A binder at this site on ribosome-binding factor A from Clostridium kluyveri faces a mixed chemical surface. Nonpolar side chains from a helix and neighbouring strands lie beside charged groups, which give up some of their water when covered. All structures and outcomes described here are model predictions, and none comes from an experiment.

Target sequence: MTNYRSGRINEEMKREISNIIRNDMKDPRLSAMVSVTKVDVTKDQKYAKVFVSIYGEDKSKDDTFQVLKSSESFIRREVGHRVKLRNTPEIIIEMDNTIEYGMHINELLHKIKENEKHDNE

Starting binder, 75 residues: SRDAAALDALVDELVAEARRVFGDVDEVIYLLEWFLRYFQASLRKTSSPTRKRNLRVIIKRTKENLRALRAERDQ

The binder has three helices. Helix 1 lays L10 and L14 along the target helix that carries I105, L108, L109 and I112. Helix 2 reaches from target R22 across M33 to K113, and helix 3 gathers around target E116. The starting binder is the initial running best.

Trial 1 swaps E27R in binder helix 2, and the complex is predicted to be less stable. E27 forms a salt bridge with target R22, whereas the arginine variant cannot be placed reliably. Putting a positive charge opposite another probably turns attraction into repulsion. E27 stays.

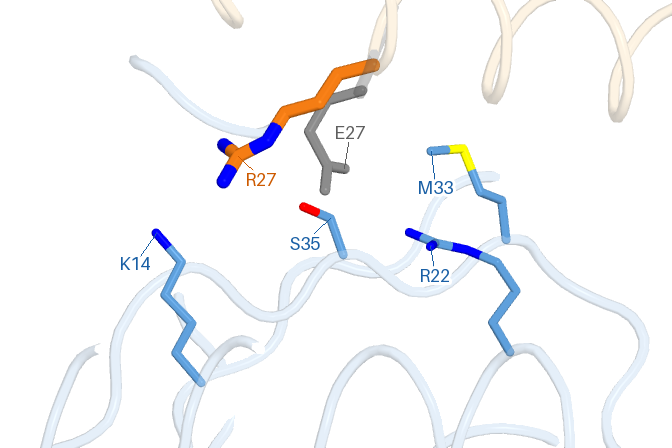
E27R beside target K14, R22, M33 and S35, with the old side chain gray, the new one orange and target residues blue. Each close-up shows one of several predicted models, with close polar atoms joined by dashes; the description keeps to bonds found in a majority of the models.

If you make Y38K in helix 2, as in trial 2, predicted binding goes up. The tyrosine hydrogen-bonds to target E57 and rests against K113, while the lysine only grazes target S31. Binder F39 also loses its contact with target K113. These losses do not explain the gain, but the variant becomes the running best.

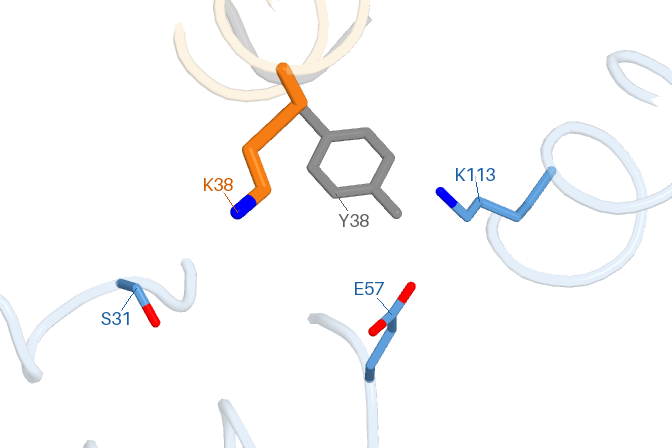
Y38K with target S31, E57 and K113.

In trial 3, W34S is expected to weaken binding greatly. From the middle of helix 2, the tryptophan hydrogen-bonds to the backbone of target S31 and lies against A32, M33, G56 and L109. With serine, no dependable arrangement emerges, probably because so small a side chain cannot span that surface. W34 is kept.

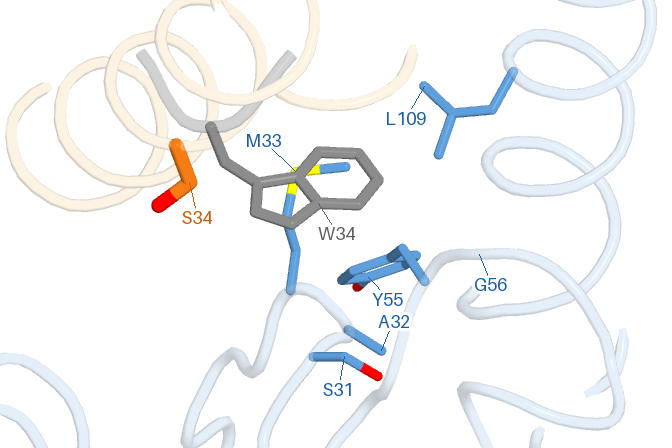
W34S among target S31, A32, M33, Y55, G56 and L109.

Trial 4 makes D3M, and by the prediction this variant binds worse than the running best. Near the start of helix 1, aspartate brushes target H118 and N120. Methionine settles against H118, but binder L55 loses its contact with target E116, which may outweigh the new packing. The swap is dropped.

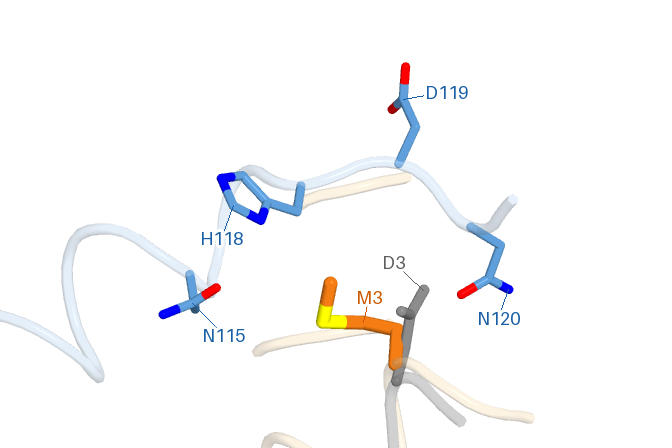
D3M near target N115, H118, D119 and N120.

Following D3E, Y30M and T50K in trial 5, the modelled complex is less stable. Binder E3 skims target H118, and K50 in helix 3 meets target D119. In helix 2, M30 keeps the tyrosine's contact with target R22 but trades M33 for S18. Binder F22 gains target S35, while E27 loses its salt bridge and W34 loses target G56. Disturbance along helix 2 is a plausible cause, though this trial cannot single out a swap. None is kept.

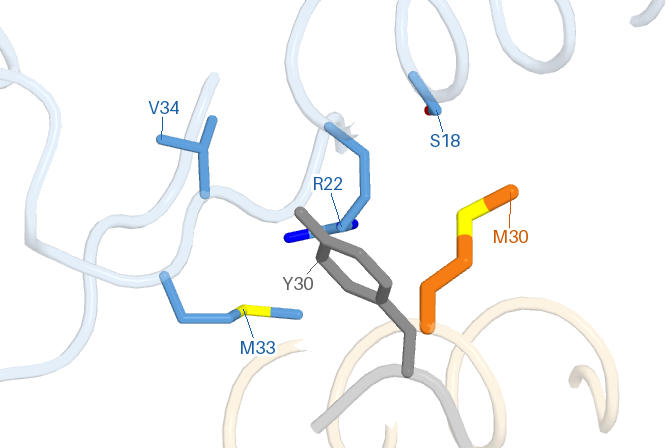
Y30M with target S18, R22, M33 and V34.

Make D3E alone, as in trial 6, and predicted binding stays about level. The longer acid and binder T50 both come to rest on target D119, while binder R51 loses its salt bridge to target E116. These shifts may offset each other, and the result suggests that D3E alone does not account for trial 5. D3 remains.

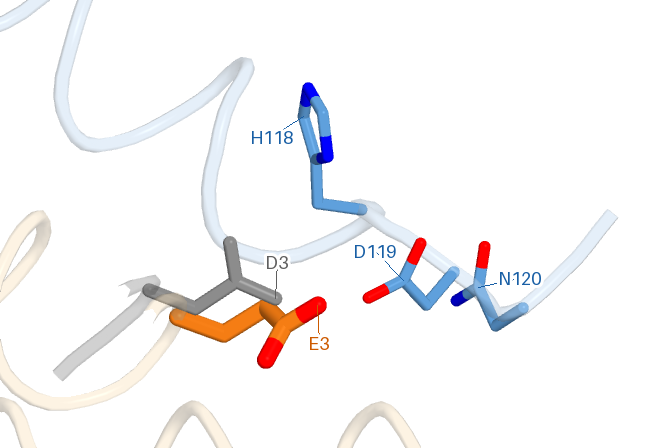
D3E beside target H118, D119 and N120.

Trial 7 combines E13R, E17G and N54D, which together are expected to weaken binding sharply. In helix 1, E13 touches target L108, and E17 covers target H104, I105 and L108. In helix 3, N54 hydrogen-bonds to the target backbone at E116 and H118. The variant has no trustworthy placement. Glycine removes packing and tends to loosen helices, and aspartate brings negative charge near target E116, but the effects cannot be separated here. All three are discarded.

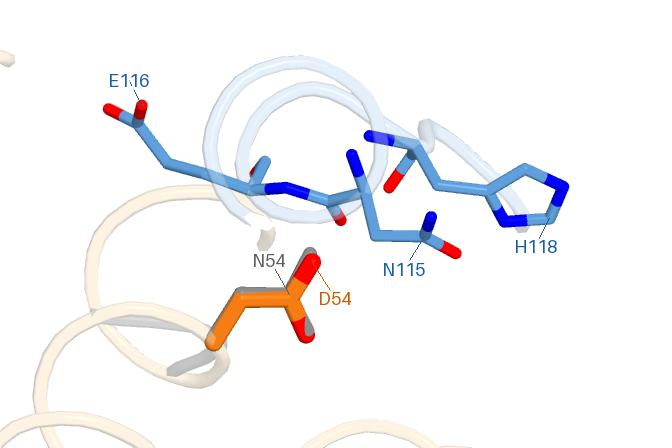
N54D near target N115, E116 and H118, with the variant overlaid on the earlier design's pose.

According to the prediction for trial 8, the E13M variant binds far worse than the running best. Glutamate lies against target L108, and with methionine the binder's position becomes uncertain. A nonpolar side chain would seem to suit a leucine neighbour, so that contact leaves the loss unexplained. The swap is not carried forward.

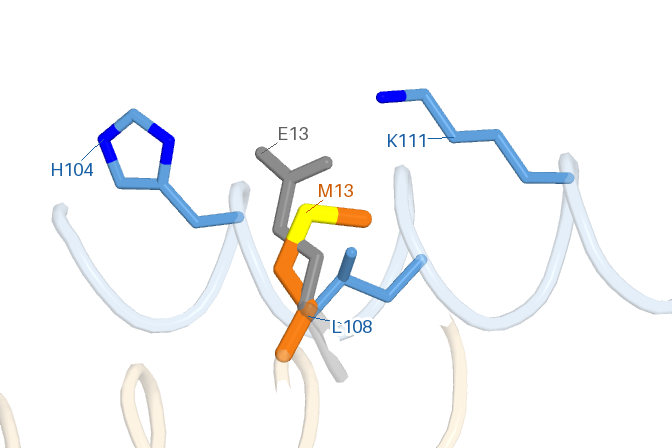
E13M with target H104, L108 and K111.

After L7M in trial 9, the computed complex is about equally stable. Either side chain reaches from helix 1 to target N115, although binder L10 loses its own contact with that residue. Two nonpolar residues of similar size appear interchangeable here, and L7 stays.

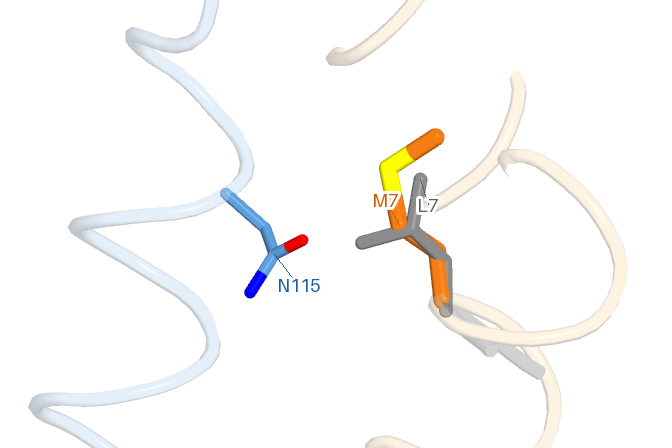
L7M beside target N115.

With R51Q in trial 10, predicted binding goes down. The salt bridge from helix 3 to target E116 gives way to a hydrogen bond and packing, and binder I58 loses touch with E116. A neutral amide probably complements this acid less well than arginine does. R51 is retained.

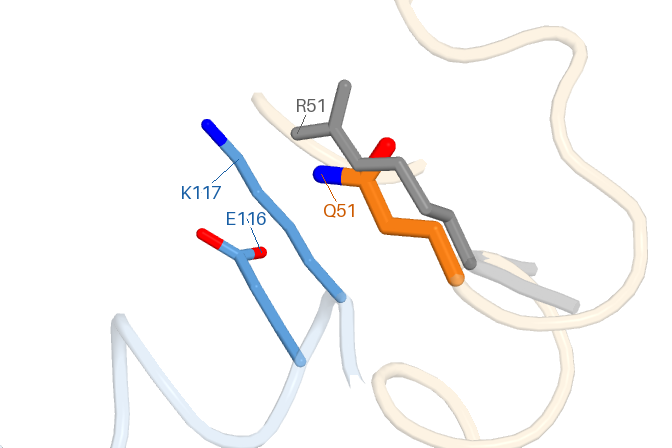
R51Q with target E116 and K117.

In trial 11, the expectation is that V11R, E27Q and R53F weaken binding severely. Binder V11 and R53 have only glancing contacts, with target I112 and E121 respectively. Binder E27 pairs with target R22 and hydrogen-bonds to S35. The variant finds no convincing fit. Losing that charge pair could matter, as could bringing arginine near nonpolar I112, but neither swap is isolated. The set is dropped.

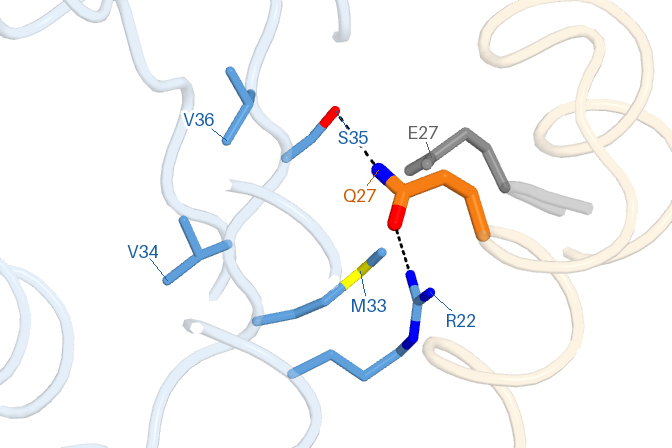
E27Q near target R22, M33, V34, S35 and V36.

Trial 12 makes D3E, T50Y and R53A, giving a variant predicted to bind worse than the running best. The helix 3 tyrosine leans on target N120, while binder E3 and A53 make no lasting contact. All three positions touch the target only lightly beforehand, so the contacts say little about the decline. The running best is unchanged.

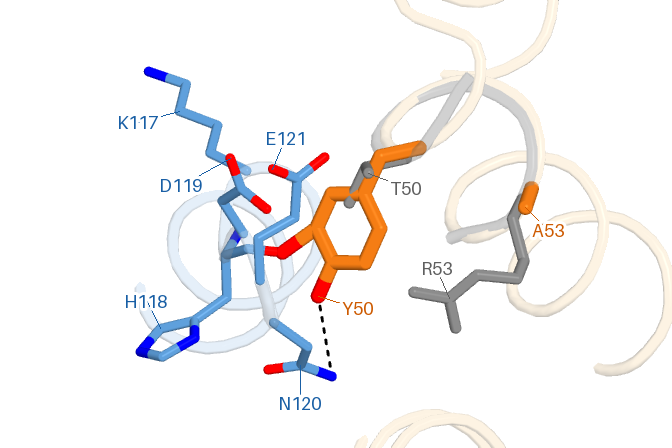
T50Y and R53A alongside target K117 through E121.

Following E13Y, F39R and N54R in trial 13, the modelled complex is more stable. Binder Y13 keeps the contact with target L108. In helix 2, R39 gives up the phenylalanine's packing against target I112 and forms a salt bridge with E116. Binder R54 still lies against E116, but its backbone hydrogen bonding moves to target N115. Binder L14 loses target I105. Extra positive charge around E116 may help, although the credit belongs to the set. This variant becomes the running best.

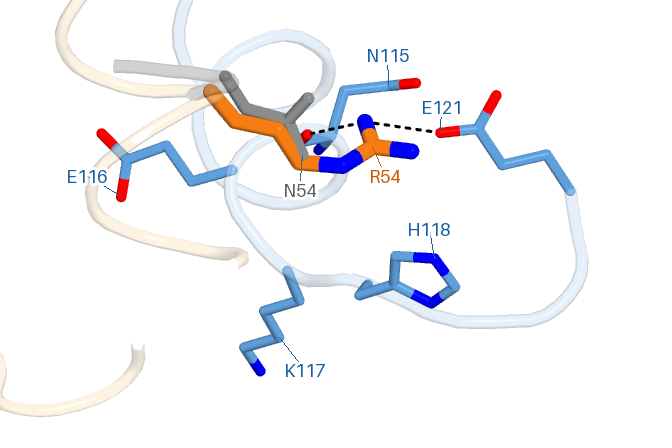
N54R with target N115, E116, K117, H118 and E121.

If you make L31F, R39T and R54H, as in trial 14, predicted binding falls steeply. In helix 2, F31 adds target I105 and L109 to the leucine's contact with M33. However, binder T39 loses the salt bridge to target E116, and H54 only brushes target N115. Binder L10 also leaves N115, and K38 loses a hydrogen bond to the backbone of target S31. Lost polar contacts or crowding by the larger ring could be responsible. None of the swaps is kept.

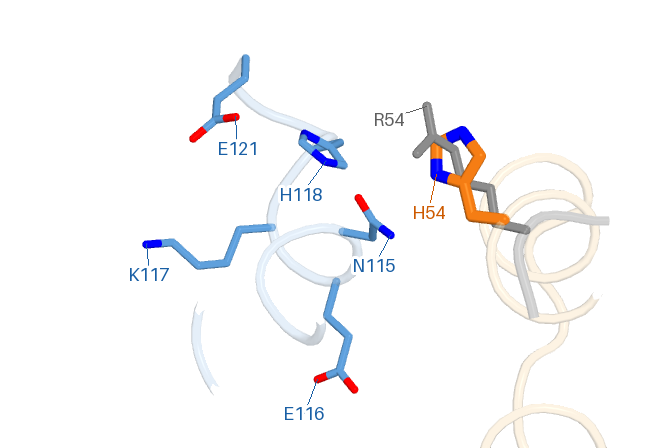
R54H with target N115, E116, K117, H118 and E121.

In trial 15, R39K is expected to strengthen binding. Lysine preserves the salt bridge to target E116 without the arginine's additional packing. Its smaller charged group may fit more easily among binder R51 and R54, though the contacts do not establish this. The variant becomes the running best.

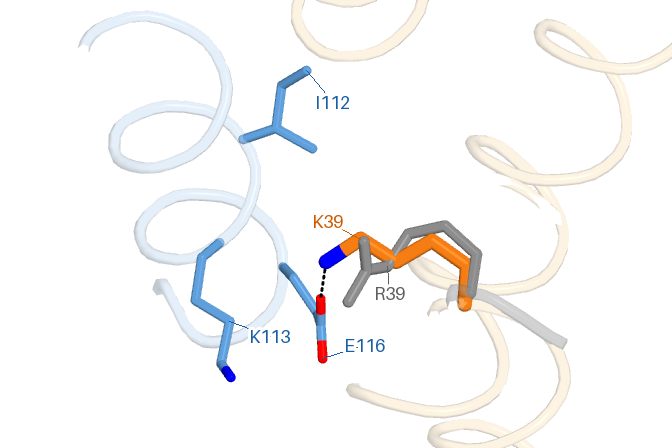
R39K beside target I112, K113 and E116.

Trial 16 makes Y13F, and the variant is predicted to bind much like the running best. Both rings rest on target L108, suggesting that the tyrosine hydroxyl adds little. Y13 stays.

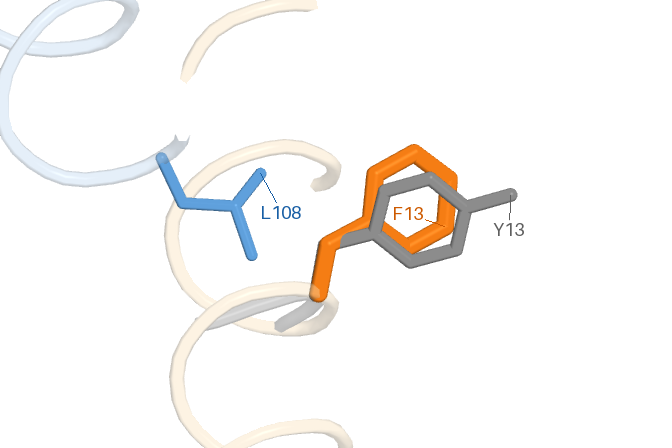
Y13F beside target L108.

The overall best is the design from trial 15. It differs from the start by E13Y, Y38K, F39K and N54R, and is predicted to bind far better, with a confidently modelled interface.

Final sequence: SRDAAALDALVDYLVAEARRVFGDVDEVIYLLEWFLRKKQASLRKTSSPTRKRRLRVIIKRTKENLRALRAERDQ

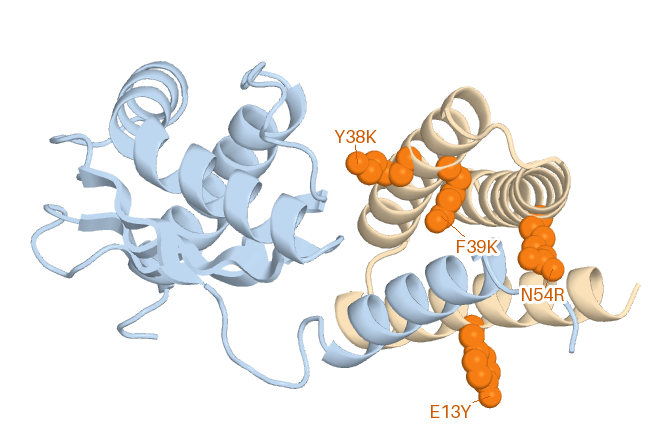
The final complex, with the target pale blue, the binder pale orange and side chains that differ from the start as orange spheres.

The predictions favor a nonpolar centre flanked by complementary charges. Binder L10, L14, V21 and F35 cover the target helix, while F22, Y30 and L31 surround target M33. Binder position 34 is best left as tryptophan, which offers a broad ring and a hydrogen bond donor. At one edge, the predictions favor an acid at binder position 27 facing target R22. At the other, they favor lysine at 39 and arginine at 51 facing target E116, accompanied by R54, whose separate value is untested.

Elsewhere on the binder, lysine is favored over tyrosine at 38, tyrosine or phenylalanine serves at 13, and leucine or methionine serves at 7. The swaps to avoid are those that shrink W34 to serine, reverse the charge of E27, neutralize R51 or put methionine at 3 or 13. Added packing against target H118 to N120 from binder positions 3 and 50 brings no predicted gain in the variants tried.